Tuning a nanobody against a ParE-like toxin domain

The starting design is a 120-residue nanobody that sits across a strand and a helical patch of its target, a ParE-like toxin domain-containing protein. Every structure and outcome described here is a computed prediction, and none comes from a lab measurement.

The target sequence, which may be one domain of the protein, is: MSQRSQTLTEGLVAPVNVPEPYRRKAVRQLTLFRCGKNNFTRITANGADYLKIDIGLFWRLLSKNSGKDWELMTHERYSKAIWK

The starting nanobody is: QVQLQESGGGLVQPGGSLRLSCAASGFAIRDNDMYWVRQAPEKGLEWVSTITYIGGLKYYKDSVKGRFTVSRDNAKNTLYLQMNSLKPEDAAQYYCATLVLDGGRYRSYRGQGTQVTVSS

In silico complex, binder last:
Amino acid sequence: MSQRSQTLTEGLVAPVNVPEPYRRKAVRQLTLFRCGKNNFTRITANGADYLKIDIGLFWRLLSKNSGKDWELMTHERYSKAIWK
Amino acid sequence: QVQLQESGGGLVQPGGSLRLSCAASGFAIRDNDMYWVRQAPEKGLEWVSTITYIGGLKYYKDSVKGRFTVSRDNAKNTLYLQMNSLKPEDAAQYYCATLVLDGGRYRSYRGQGTQVTVSS
């Protein structure tokens, strides 16, 4: 029962089992971010800085390096990542 | 100013139950995602549960699903964690936590915690 990852576009990884509509939305939102749209939230938690983009209610894009690289993840994994 | 105050911890036997409370002030819990996190001695912080402000969606760490229930009372500005079927591995200091907008950035806050001890 391994969780495998895929690269959706340069600087964006996601689990291989993400439903296609959410993959499309994640790529679109990252493209808008890279074009300068303010579609993200800045978070400082536990001494670490993150950027987050909401992808519907259940998915999140998270960057741990100021928007250079992003991971698409479930809300559960996002919660675990920011509170460790 | 943001403050969170946990209560309801204690000593319980395996299989027992506790209900934790978190009284919030300085912000409205109806406008913020709320979290339960825990920390055992010499361990890192571990996420346990989330309740979202939009939709009241509830998320749980896999090992507590079916045993723990997060809830909130927006009128009392209080978050709850009902913990049933407690196991020794659940023993920890439990904190409620949130992110609140401060200076153009969401910043993390947590309370001083409440101790849960599970022993046979």

Residues are numbered sequentially along each chain, not by an antibody scheme. The binder's CDR3 loop runs along the strand, its Y106 and S108 making backbone hydrogen bonds with the target's R42 to T44 stretch. Binder Y35, V37, W47, A97 and L99 gather around target W83. In CDR2, binder T50 hydrogen bonds to target S79, while binder T52, L57 and Y59 cover a patch formed by target L57, F58, H75 and E76.

Each round makes one or more swaps in the binder and compares the result with the reference, meaning the best design so far.

Would the Y35L variant outcompete the starting design for the target? No, it is predicted to lose badly. Y35, in CDR1, rests against target W83, and with leucine there the binder cannot be placed reliably. Leucine is shorter and has no flat ring, so it may leave the tryptophan poorly enclosed.

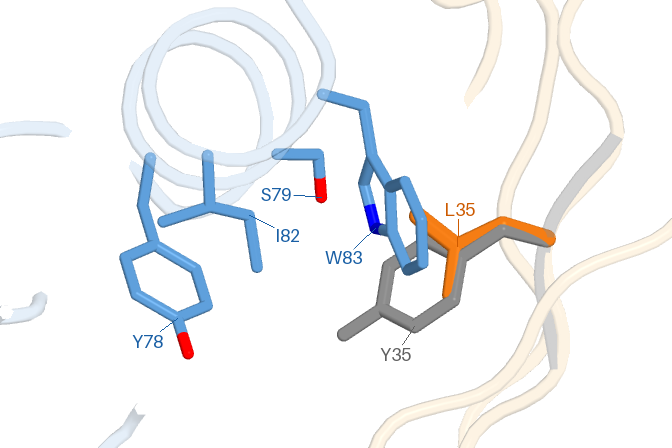
Y35L is laid onto the earlier pose near target Y78, S79, I82 and W83, with the old side chain gray, the new one orange and target residues blue. Throughout, dashed lines are the polar contacts of just the one model drawn; only those that persist from model to model count as bonds in the text.

Would R105K help or hurt the interaction? It hurts, and the predicted loss is large. R105, in CDR3, lies along target R42, I43 and T44 and hydrogen bonds to T44, despite the nearby positive charge of R42. The lysine variant has no dependable docked position. Since both side chains are positive, arginine's broad, hydrogen-bonding tip probably matters here, beyond its charge.

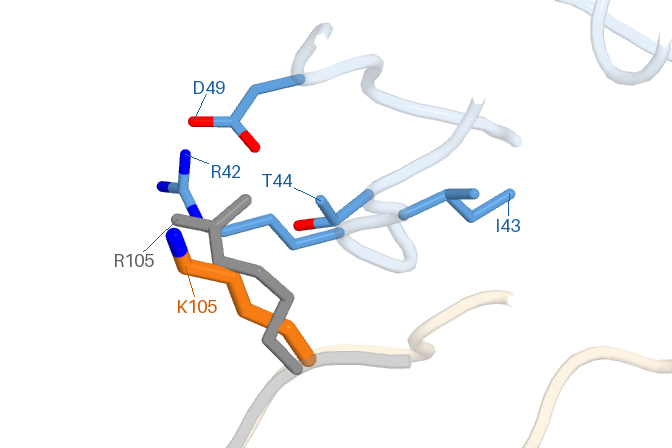
R105K is shown with target R42, I43, T44 and D49.

What happens to binding in the L57I variant? It is expected to stay put. The binder's L57, in CDR2, touches the target's own L57 and F58, and isoleucine reaches both as well. This greasy patch seems to accept either shape, and the reference keeps its leucine.

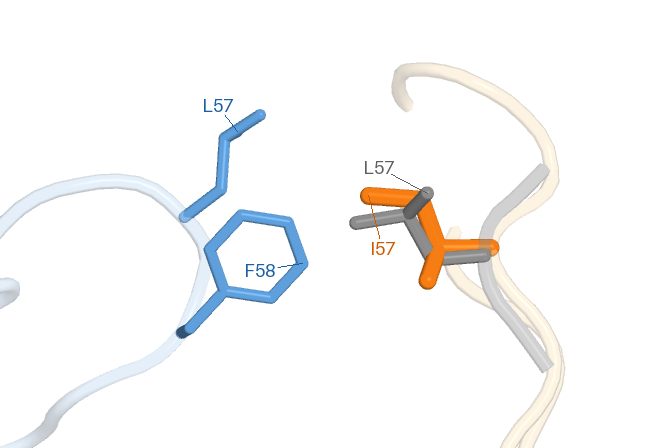
Binder L57I is shown beside target L57 and F58.

Do Y59F, D102S and S108G together weaken or strengthen the binder's grip? They strengthen it greatly in the prediction, and all three enter the new reference. In CDR2, F59 keeps the tyrosine's contacts with target H75 and E76 and adds target F58, a natural partner for a ring with no hydroxyl. In CDR3, position 102 has no lasting contact either way. G108 keeps the backbone bond to target T44 but gives up serine's contacts with target A45, N46 and W83. Because the swaps arrive together, this round cannot credit any one of them.

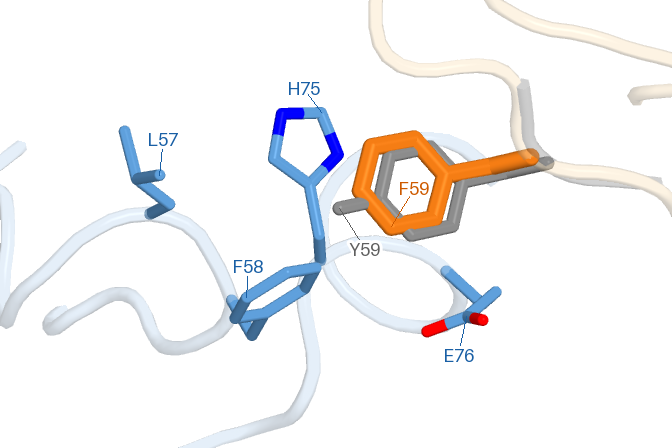
Y59F is shown with target L57, F58, H75 and E76.

Is it true that L101P would impair recognition of the target? No, predicted recognition improves, and the proline is carried forward. Neither residue at this CDR3 position holds on to the target, and binder Y106 even loses touch with target I43, so contacts do not explain the gain. Proline restricts the backbone and may steady the loop in a useful shape.

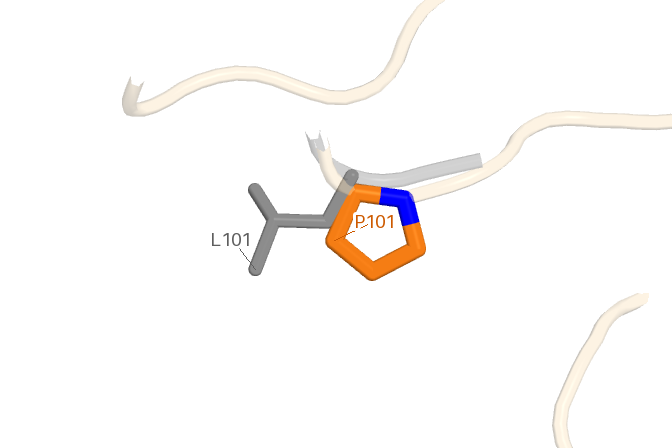
L101P is shown with no target residue close enough to draw.

True or false: does T52R strengthen binding? False, modelled binding gets much weaker. T52, in CDR2, leans on target H75. Arginine keeps that contact but brings its positive charge close to target R60. Repulsion is a plausible cause, perhaps along with the extra bulk.

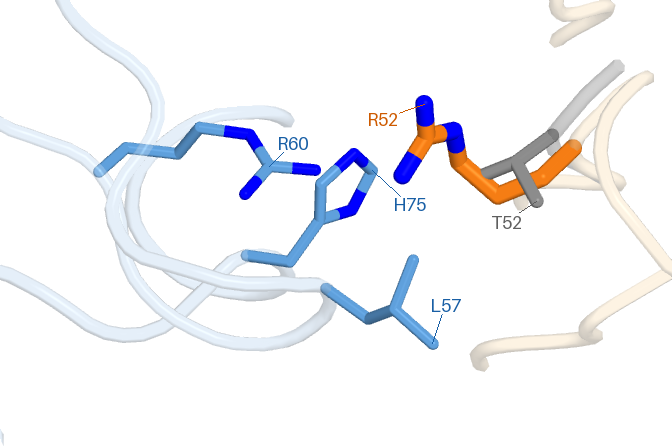
T52R is shown with target L57, R60 and H75.

Would the F59Y variant outcompete the reference? No, it is expected to lose by a wide margin. With the hydroxyl restored, the ring still meets target H75 and E76 but no longer reaches target F58. This suggests that, in the current reference, the less polar ring fits better at the edge of the hydrophobic patch.

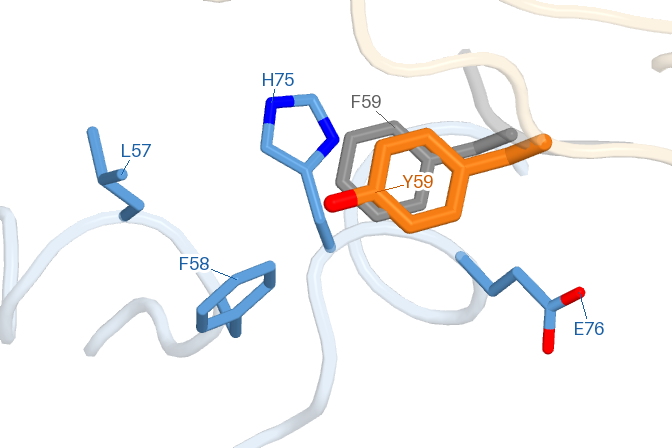
F59Y is shown with target L57, F58, H75 and E76.

Would K58T help or hurt? Neither, really, as far as the prediction goes. This CDR2 position makes no sustained contact as lysine or threonine, which may be why removing the charge matters so little. Binder Y35 loses a contact with target I82 at no evident cost, and the reference keeps K58.

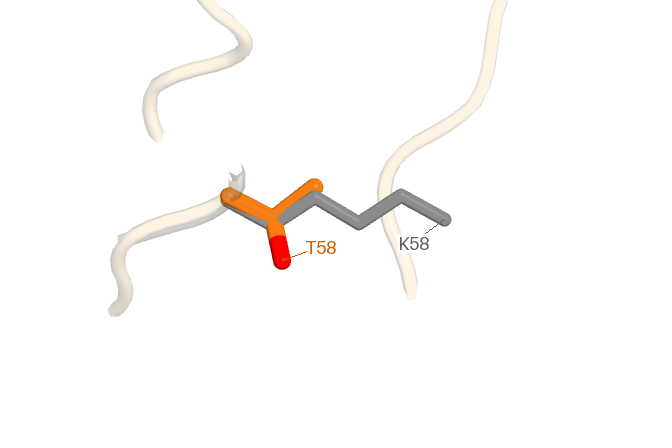
K58T is shown with no target residue near enough to include.

What happens to binding with N32Y? Computed binding stays about level. Neither the asparagine nor the larger tyrosine at this CDR1 position engages the target steadily, and binder Y35 again lets go of target I82. An aromatic ring seems to add little without a surface to lie on, so N32 stays.

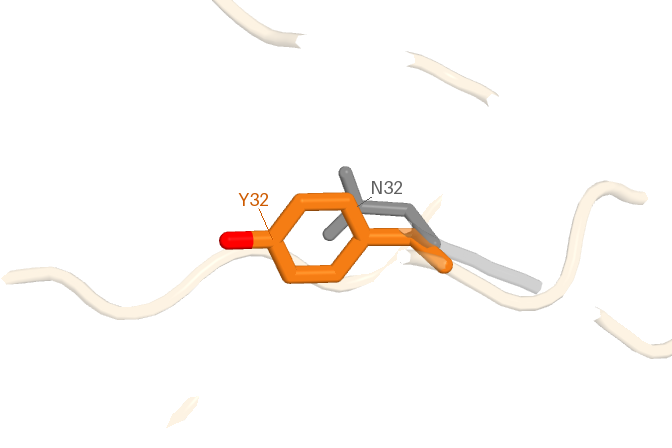
N32Y is shown with no target residue in drawing range.

Do L57I, F59Y and R107Y together weaken or strengthen the grip? They are predicted to weaken it sharply. In CDR3, Y107 settles against target T44, which the arginine only grazes. But in CDR2, I57 loses target F58, Y59 loses target E76 while keeping F58 and H75, and T52 comes off target H75. F59Y is a suspect, having hurt this reference alone, though the other swaps may contribute.

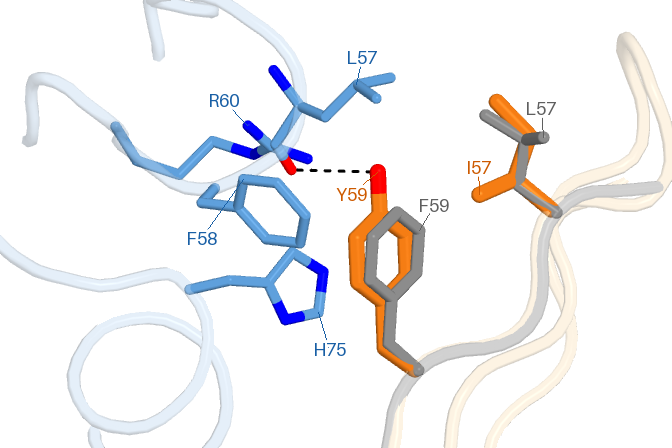
F59Y and L57I are shown near target L57, F58, R60 and H75, with the old binder laid onto the new pose.

Is it true that L99V would impair recognition? Yes, the prediction is for severe impairment. L99, in CDR3, spans target I43 on the strand and target W83 on the helix. With valine, no trustworthy arrangement of the complex emerges. Valine is also hydrophobic but one carbon shorter, so reach is probably what it lacks.

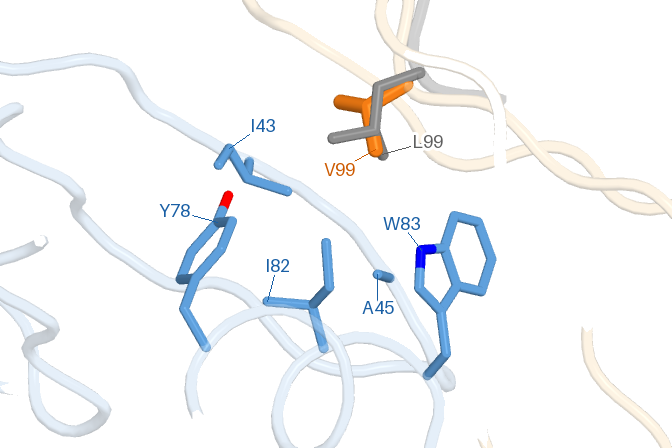
L99V is shown with target I43, A45, Y78, I82 and W83.

True or false: do T50L, L57Y and Y106S together strengthen binding? False, predicted binding falls steeply. Binder L50 touches target H75 but cannot make threonine's hydrogen bond to target S79. Binder Y57 still covers target L57 and F58, while binder S106 keeps the backbone bonds to the strand but loses the ring's contact with target T41.

Elsewhere, binder T52 and F59 both leave target H75, target I82 passes from binder Y35 to L99, and binder R105 gains packing against target T44. The lost hydrogen bond and ring are plausible costs, but their effects cannot be separated.

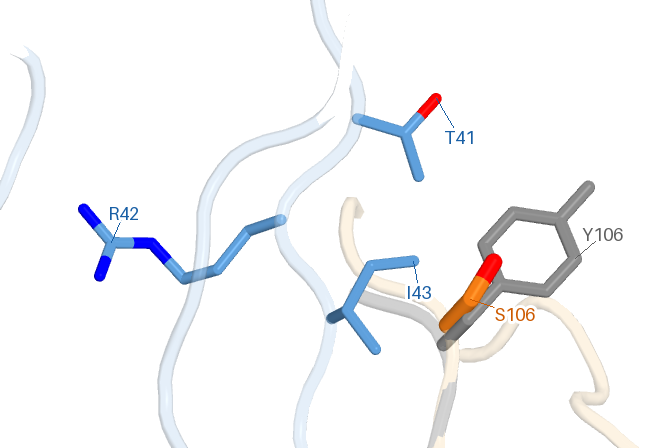
Y106S is shown with target T41, R42 and I43.

Would the D33H variant outcompete the reference? No, it is computed to fall far behind. D33, in CDR1, only brushes target H75. Histidine has no stable contact, and binder T52 loses its hold on H75 too. These changes look small for such a drop. Perhaps the aspartate helps position its neighbours, or its negative charge suits this generally basic target.

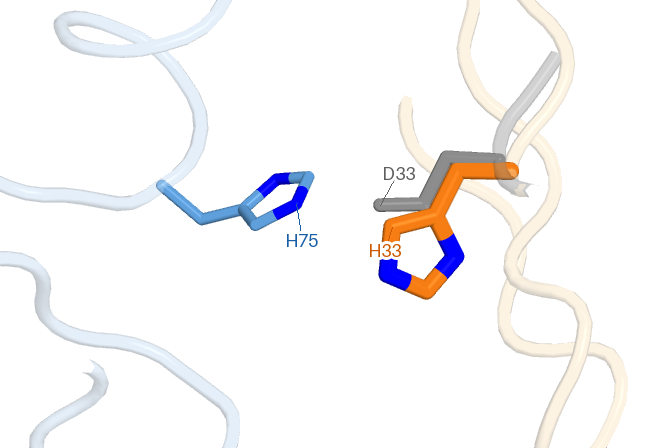
D33H is shown beside target H75.

Would G108Y help or hurt the interaction? It is expected to hurt a great deal. Binder G108 bonds backbone to backbone with target T44, and the tyrosine variant finds no convincing way to dock. Even serine at this position touches target A45 and W83, so there is probably no room for a large ring.

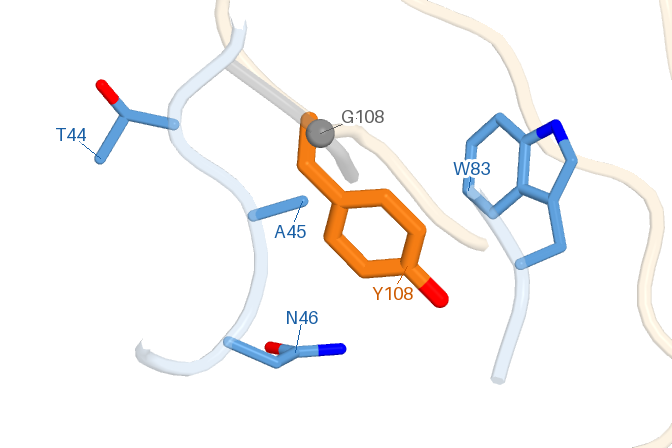
G108Y is shown with target T44, A45, N46 and W83.

What happens to binding in the T50Y variant? Modelled binding goes far down. The hydrogen bond to target S79 disappears and the binder adopts a different pose, with its Y50 against target R28 and L32. The likely reading is that tyrosine cannot fit where the small threonine meets the helix.

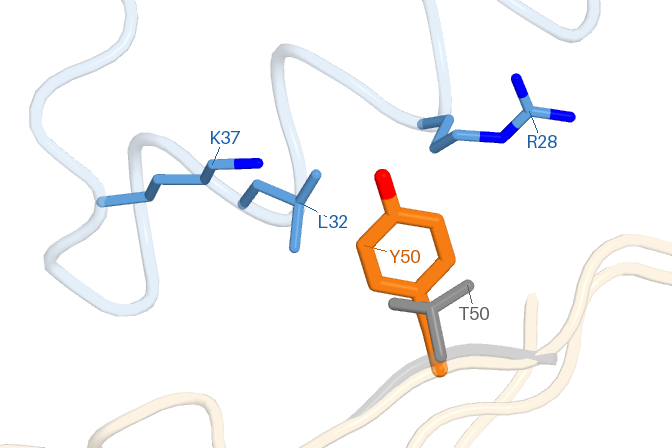
T50Y is shown near target R28, L32 and K37, with the old binder laid onto the new pose.

Is it true that Y109V would impair recognition? No, recognition is predicted to improve, and V109 joins the reference. Both residues at this CDR3 position only skim target W83, and the changes appear elsewhere. Binder L45, in the framework, gains target N46, and binder L99 gains target A45, while binder Y35 leaves target S79 and binder T52 leaves target H75. The smaller side chain may let the binder settle toward the loop that follows the target's strand.

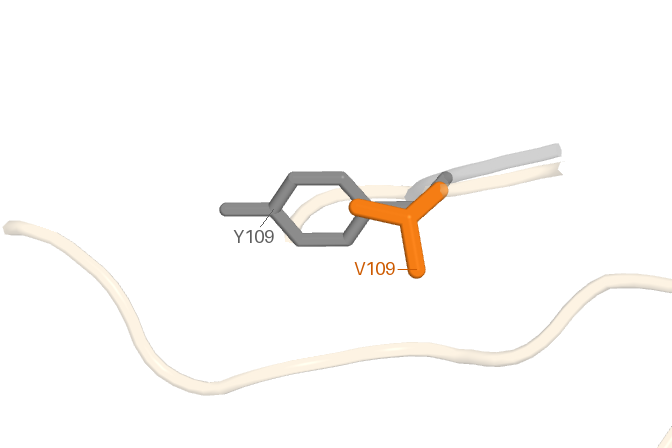
Y109V is shown with no target residue close enough to draw.

Does F59Y weaken or strengthen the grip of this updated reference? Neither, the predicted grip is essentially unchanged, and F59 stays. Tyrosine again keeps target H75 and E76 and loses target F58, while binder I54 takes over from binder L57 in touching target L57. That rearrangement may compensate. The same swap is costly before Y109V, so losing target F58 cannot be the whole explanation for that earlier result.

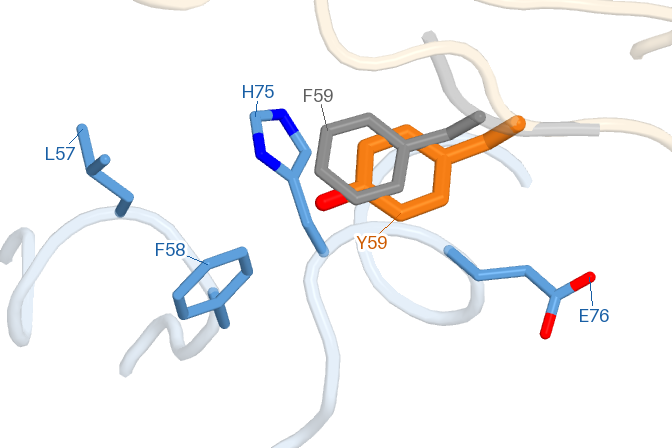
F59Y is shown among target L57, F58, H75 and E76.

True or false: do F59Y, G108S and V109Y together strengthen binding? False, computed binding is far weaker. All three restore starting residues. Binder Y59 loses target F58, binder S108 regains target A45, N46 and W83, and binder Y109 remains at the fringe of W83. The shift seen with Y109V also reverses: binder L45 and L99 release target N46 and A45, and binder Y35 and T52 return to target S79 and H75. No swap is isolated here, but serine's extra contacts do not rescue the combination.

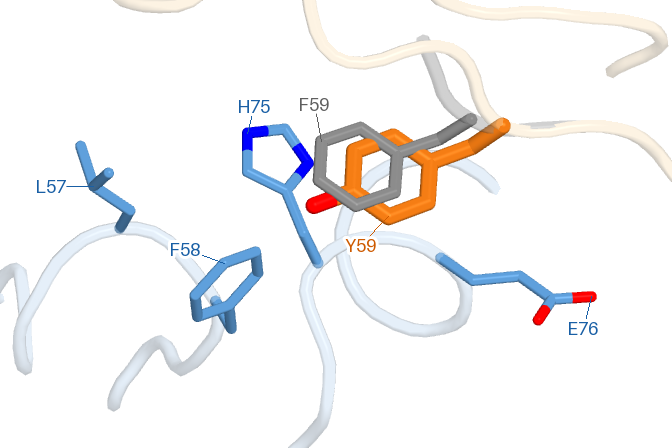
F59Y is shown next to target L57, F58, H75 and E76.

The best design overall carries Y59F, L101P, D102S, S108G and Y109V. It has a confidently modelled interface and is predicted to bind far better than the start.

Its sequence is: QVQLQESGGGLVQPGGSLRLSCAASGFAIRDNDMYWVRQAPEKGLEWVSTITYIGGLKFYKDSVKGRFTVSRDNAKNTLYLQMNSLKPEDAAQYYCATLVPSGGRYRGVRGQGTQVTVSS

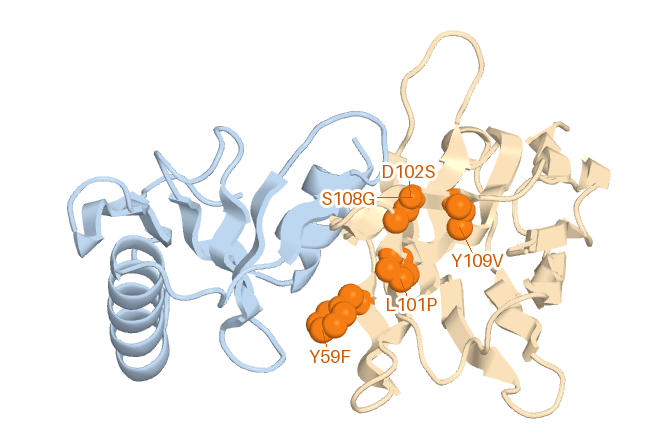
The whole final complex is shown with the target pale blue, the binder pale orange and the side chains that differ from the start as orange spheres.

The predictions favor a binder that encloses target W83 with aromatic and aliphatic side chains, here Y35, V37, W47, A97 and L99. Shrinking binder position 35 or 99 is costly, while the other three are untested. Along the target's strand, they favor backbone pairing through binder Y106 and a small residue at 108, glycine in the best design. Binder position 105 does far better as arginine than lysine, and in the final complex it hydrogen bonds to target T44 and forms a salt bridge with target D49.

In CDR2, the predictions favor a small hydrogen-bonding residue at 50 facing target S79, and leucine or isoleucine at 57 over target L57 and F58. Phenylalanine is the safer choice at binder position 59, where the cost of tyrosine depends on the rest of the design. They also favor binder D33, P101 and V109, which have little or no direct contact and may act by shaping the loops. What they warn against is a bulky ring at binder position 50 or 108, and a long, positive side chain at 52, close to target R60.